The target was a predicted nucleotidyltransferase from Clostridia.

Target sequence: MVAEAVKRRREKDERARQELLERVKEALAALSRRVPFSRTYIFGSLARPGSFVEGVSDVDVAFEGLAEEDFFSALAFLSSRLGVDVDAVRLEDLAGSYLAATVKKEGILWTREG

Starting minibinder sequence: MTRADELREELLALARFMEREGVPNAQRVRETMAVVDLHDDETRERVFRFLIKAVERAIRAHFAQ

A model of the two together, with the target as the first chain:
């Protein structure tokens, strides 16, 4: 009973993670037609199977090659289109930090080409 | 006054601070706020919350140079 309930919740959250991950990729594709950037890393719980909690977890994205002047509109575009909390950063603003290294190591790379 | 309106006022104060201190892209923040204002209060609150975080990071990065 308890073990089955926990397993069903984990399976539901994992399906939600996978569905949201695909929506994020689609939103990034749409964003890429508006502004230039080189790469995006999707990181945090969305990037880790079993770690995402529907209704609680944020979308975390890190941009490489996104100009400072485009950053605020890009964040607003993603957050508005996805309808969920989006925490975005530019990797250039985190250069040399532990977070930058973690994002590159553990993140899901997204680029317009594939 | 809505929560979204409170966050908007905070974000506007940050943009004004950027202008006074010579932090780049304050006008981009203002333009983004105007676009976000076209949405409902739930969307405005969500977006403004994370825009504030982004603007604060940009300000800190500017003074760390």

Nothing was measured in a laboratory: all structures and outcomes were computed predictions.

## Round 1: H39N

For the H39N variant, predicted affinity fell relative to the starting design, which remained the reference, meaning the best design so far. In a binder loop, H39 had rested against target S80, whereas the smaller asparagine only grazed it. Binder F50 and L51 also lost contact with target L75, suggesting that the effect spread beyond the loop.

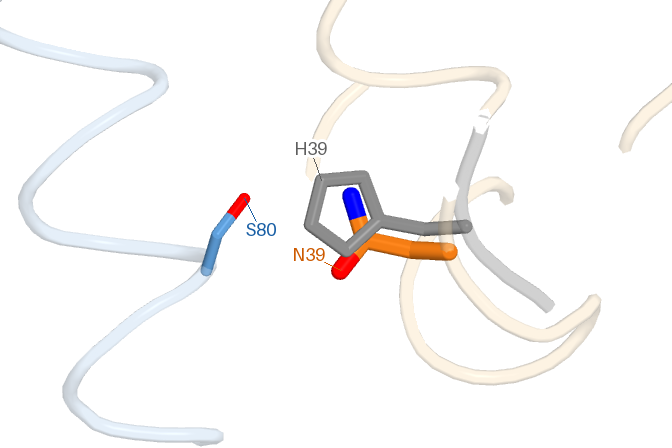
H39N beside target S80, with the old side chain in gray, the new one in orange and the target in blue. Here and below, any dashes link polar atoms that lie close in one sampled model; only those that persist from model to model count as bonds in the text.

## Round 2: V29M/R46Y

Given V29M/R46Y, predicted binding dropped sharply, and the pair was discarded. Binder V29, in helix 2, had touched target F72. R46, in helix 3, had lain along target loop residues G83, V84 and D85, with a hydrogen bond to the G83 backbone and a salt bridge to D85. Tyrosine lacks the charge for that bridge, but the variant could not be placed reliably on the target, and either substitution could have been responsible.

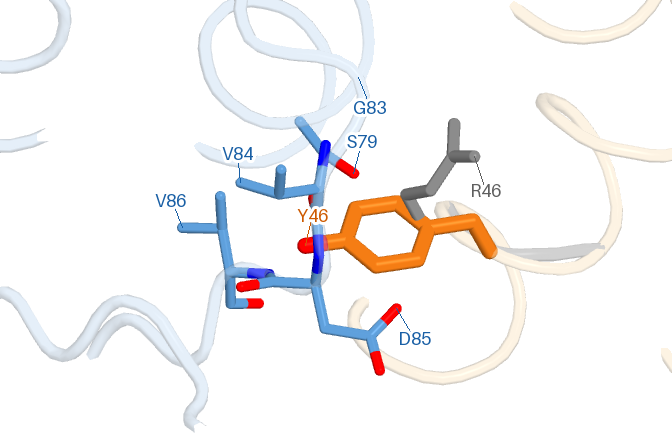
R46Y, laid onto the earlier design's pose, with target S79, G83, V84, D85 and V86.

## Round 3: V29Q/R57K

Grafting V29Q/R57K onto the reference greatly loosened its predicted grip, and neither substitution was kept. No dependable complex emerged. Glutamine put a polar amide where binder V29 had met the ring of target F72. In helix 3, binder R57 had paired with target D87, hydrogen-bonded to the A88 backbone and touched V89. Lysine kept the charge but perhaps could not serve as many partners as arginine's broad guanidinium group.

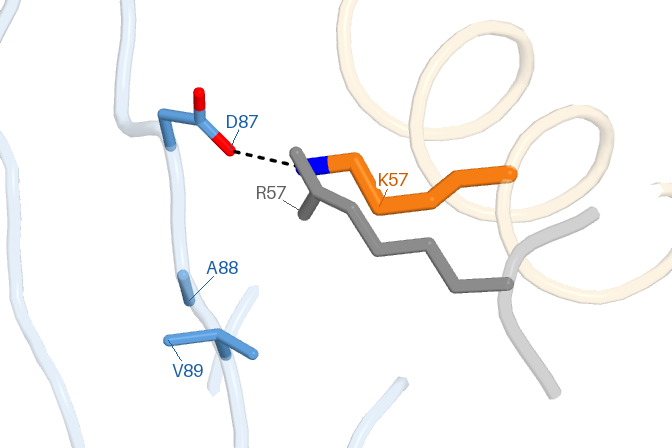
R57K with target D87, A88 and V89.

## Round 4: N25H

N25H strengthened predicted binding and became part of the reference. In a binder loop, N25 had packed only against target E69. Histidine kept that contact and also reached target E68, adding packing and a hydrogen bond. Its ring can donate such a bond to a carboxylate, and this gain apparently outweighed the lost contacts of binder T32 with target F72 and of binder F50 and L51 with target L75.

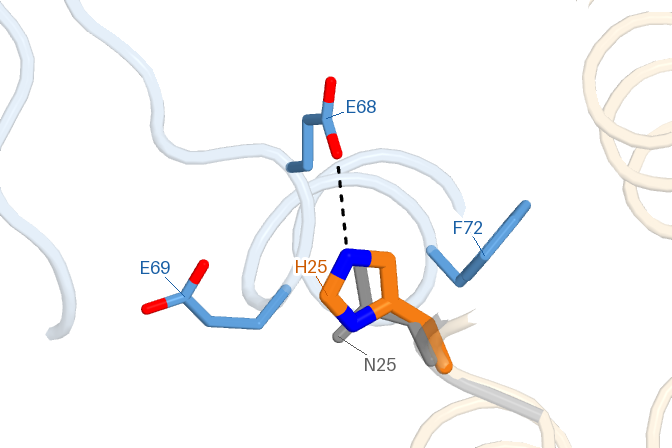
N25H with target E68, E69 and F72.

## Round 5: D5E/R28N

For the D5E/R28N variant, computed affinity rose, and both substitutions were carried forward. Binder position 5, in helix 1, had no lasting target contact before or after. In helix 2, N28 lay against target E69 as arginine had, while binder T32 regained target F72, packed against S73 and hydrogen-bonded to its backbone. A shorter residue at 28 may have let the helix settle closer, although R28N was not tested apart from D5E.

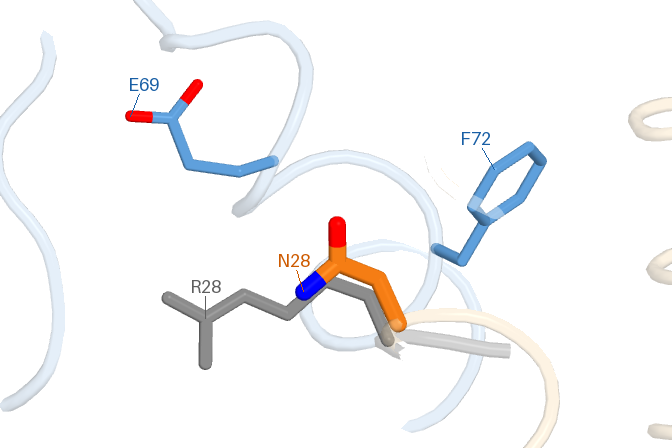
R28N with target E69 and F72.

## Round 6: R46K/V55A

With R46K/V55A, modelled binding dropped steeply, so the reference stood. Binder R46 had covered target G83, V84 and D85, and V55, further along helix 3, had touched target F72. Both replacements offered less surface for packing, a possible cause, but there was no trustworthy structure in which to check it.

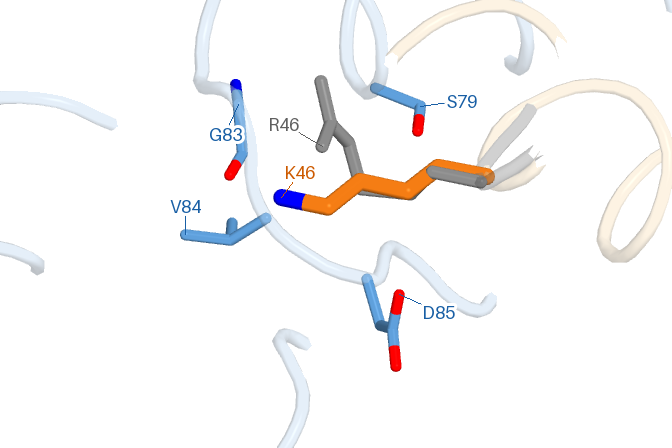
R46K, superposed on the earlier design's pose, with target S79, G83, V84 and D85.

## Round 7: N28A

Introducing N28A loosened the predicted grip considerably, and asparagine was retained. Binder N28 had packed against target E69, whereas alanine merely brushed E69 and F72. A methyl group was probably too short to maintain that contact, and it offered no polar partner for the glutamate.

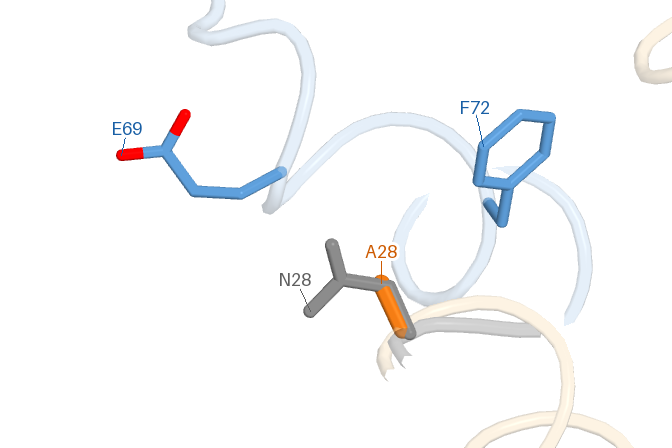
N28A with target E69 and F72.

## Round 8: T32H/A58I

T32H/A58I greatly weakened predicted binding and was dropped. Binder T32 had sat against target F72 and S73, bonding to the S73 backbone, while binder A58 had only skimmed F72. Two larger side chains might have disturbed the fit around that ring, but the variant's position on the target was too uncertain to tell.

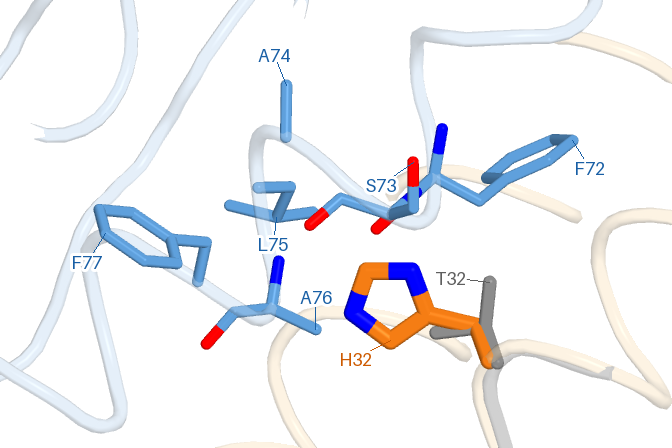
T32H, laid onto the earlier design's pose, with target F72, S73, A74, L75, A76 and F77.

## Round 9: T32N

For the T32N variant, expected affinity fell far below that of the reference, which was kept. No convincing complex was found, and this time binder position 32 alone had changed. Asparagine can form hydrogen bonds too, so polarity seemed insufficient. Threonine's branched shape may have positioned its hydroxyl particularly well for the backbone of target S73.

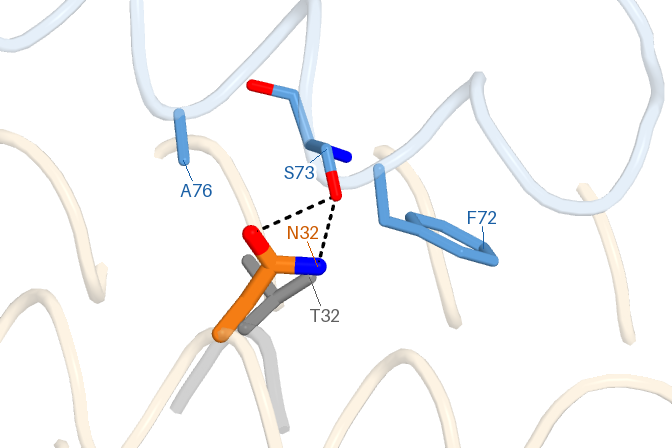
T32N with target F72, S73 and A76.

## Round 10: R49P

Given R49P, predicted binding dropped heavily, and arginine stayed. Binder R49 had formed a salt bridge with target D85, while proline made no sustained contact. Proline also lacks a backbone amide hydrogen and may have distorted helix 3. A new hydrogen bond from binder R46 to the backbone of target S79 did not compensate.

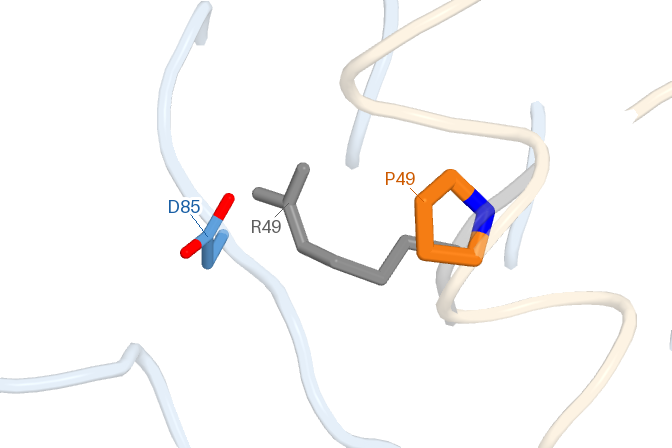
R49P with target D85.

## Round 11: N28S/L51Q

Grafting N28S/L51Q onto the reference left its modelled grip far looser, and the pair was set aside. The variant had no well-defined placement. Serine shortened the binder side chain facing target E69, and glutamine replaced a helix 3 leucine that had packed against target F72. Either the lost reach or the added polarity beside an aromatic ring could have mattered.

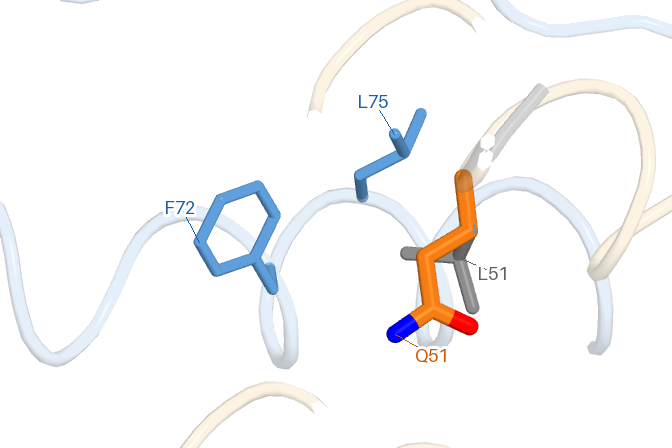
L51Q, superposed on the earlier design's pose, with target F72 and L75.

## Round 12: A54F/R57K

A54F/R57K severely weakened computed binding, leaving the reference in place. Binder A54 had fitted against target F71 and F72, where a phenyl ring may have lacked room, and binder R57 had paired with target D87. As in round 3, a variant containing R57K gave no reliable complex, which cast suspicion on lysine without isolating its effect.

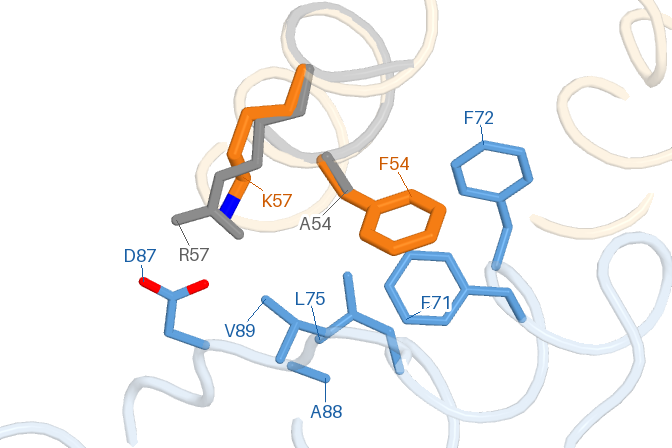
A54F/R57K, laid onto the earlier design's pose, with target F71, F72, L75, D87, A88 and V89.

## Round 13: H39G

For the H39G variant, predicted affinity fell, and histidine was retained. Glycine gave up the binder loop's contact with target S80 and may also have made the loop more flexible. Together with H39N, this suggested that histidine's ring provided useful packing that the smaller residues could not.

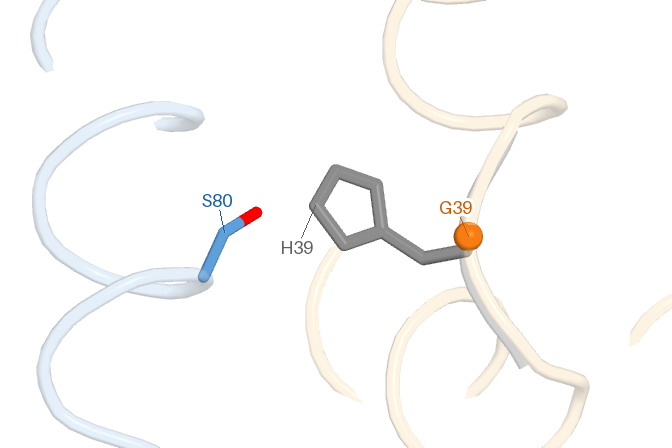
H39G with target S80.

## Round 14: R46Q

With R46Q, modelled binding dropped a long way, and the substitution was rejected. On the binder, glutamine still touched target G83 and V84 and added hydrogen bonds to the side chain and backbone of S79, but it lost D85. Arginine's reach and positive charge near that aspartate were probably worth more than the new bonds.

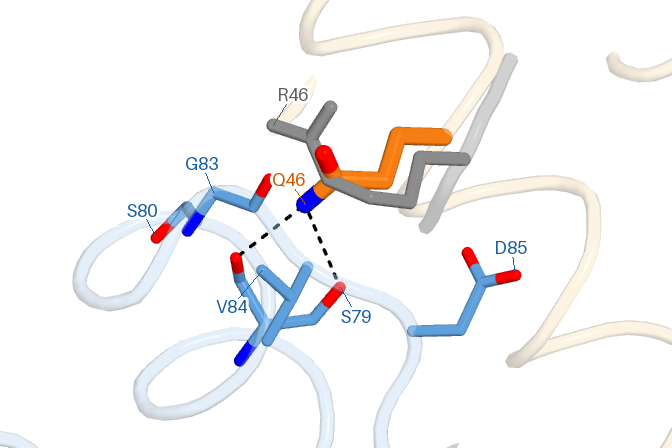
R46Q with target S79, S80, G83, V84 and D85.

## Round 15: F50N

Introducing F50N greatly improved the predicted grip, and this variant became the reference. In helix 3, binder F50 had lain against target D85, V86 and D87. Asparagine still packed against the first two and added hydrogen bonds to S79, D85 and the V86 backbone. Its amide, both donor and acceptor, likely satisfied polar groups that a phenyl ring could only cover.

Nearby, binder R46 and R57 gained hydrogen bonds to the backbones of target S79 and A88, respectively, and binder K53 gained packing against target D87. Binder T32 lost its contact with target F72.

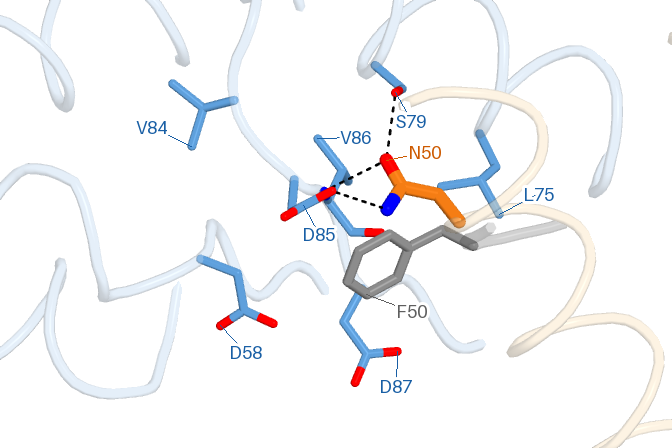
F50N with target D58, L75, S79, V84, D85, V86 and D87.

## Round 16: T32W/L51I

T32W/L51I weakened predicted binding and was not kept. Binder W32 exchanged threonine's bond to the target S73 backbone for packing against F72, S73 and A76, while I51 preserved leucine's contacts with target F72 and L75.

Binder H25 and N28 gained contact with target F72, and K53 gained a salt bridge to target D58. However, H25 lost its bond to target E68 and its packing against E69, and binder H39 left target S80. The bulky indole may have shifted the binder, though the effect of L51I could not be separated out.

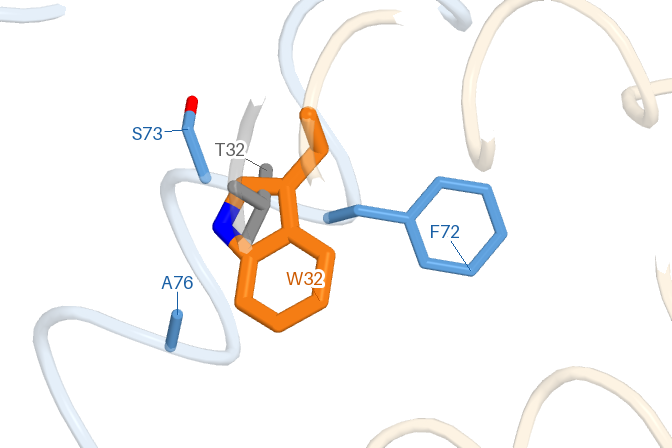
T32W with target F72, S73 and A76.

## Round 17: V29L/K53Y

For the V29L/K53Y variant, predicted affinity stayed about level, so the reference was unchanged. Binder L29 met target F72 as valine had, and Y53 kept the packing against target D87 without lysine's salt bridge. Target F72 gained binder T32 as a neighbour and lost A54. The bridge thus seemed dispensable, unless other changes offset its loss.

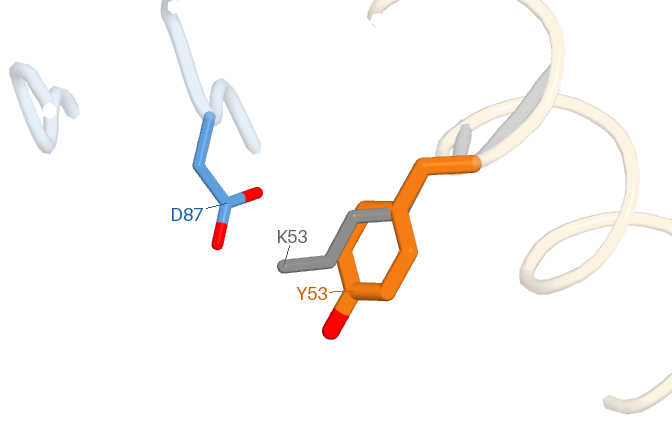
K53Y with target D87.

## Round 18: N28H/V47L

Given N28H/V47L, computed binding held roughly steady, and the pair was not adopted. Binder H28 still packed against target E69 but lacked the hydrogen bond that N28 by then made to its backbone. Binder L47 kept target S79 and S80 but lost A76.

Elsewhere, binder T32 gained target F72 and R46 bonded to the side chain of target S79, while binder T43 and L51 lost target S80 and L75, respectively. These gains and losses plausibly cancelled.

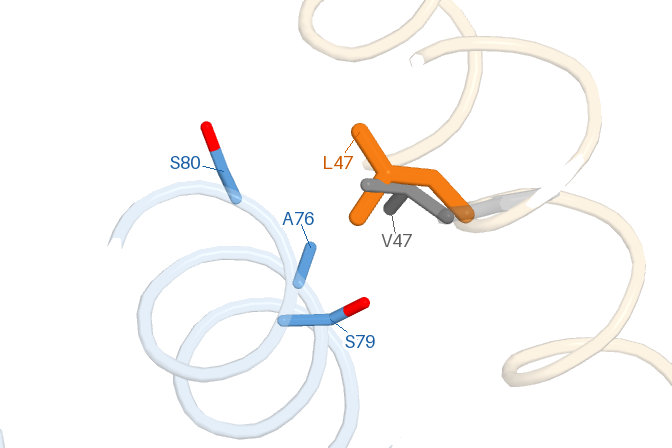
V47L with target A76, S79 and S80.

## What the predictions favored

The best design overall came from round 15. It carried D5E/N25H/R28N/F50N and was predicted to bind far better than the starting design, with a confidently modelled interface.

Final sequence: MTRAEELREELLALARFMEREGVPHAQNVRETMAVVDLHDDETRERVFRNLIKAVERAIRAHFAQ

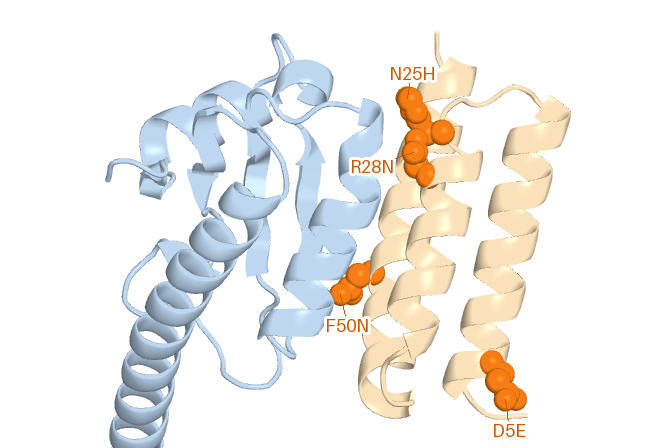
The whole final complex, with the target in pale blue, the binder in pale orange and the side chains changed by D5E/N25H/R28N/F50N as orange spheres.

Along the target's surface from S79 to V89, the predictions favored polar and positively charged side chains on binder helix 3. Asparagine at 50, with its hydrogen bonds, was much preferred to phenylalanine. Arginines at 46 and 49 suited target D85, and arginine at 57 appeared to suit target D87 and A88, on evidence from paired substitutions only. Binder position 53 seemed more tolerant.

Around target F72, the favored design kept modest hydrophobic residues at binder V29, L51, A54 and V55, with V47 beside target A76. Leucine was tolerated at 29 and 47 in the pairs tested. At the edges, the predictions favored binder H25 for target E68, a residue at 28 able to reach target E69, T32 for the target S73 backbone and H39 for target S80.

They argued against alanine at binder position 28, asparagine at 32, smaller residues at 39, glutamine at 46 and proline at 49. Less certainly, because the substitutions came in pairs, they also disfavored polar residues at 29 and 51, a smaller residue at 55, and added bulk at 32, 54 and 58.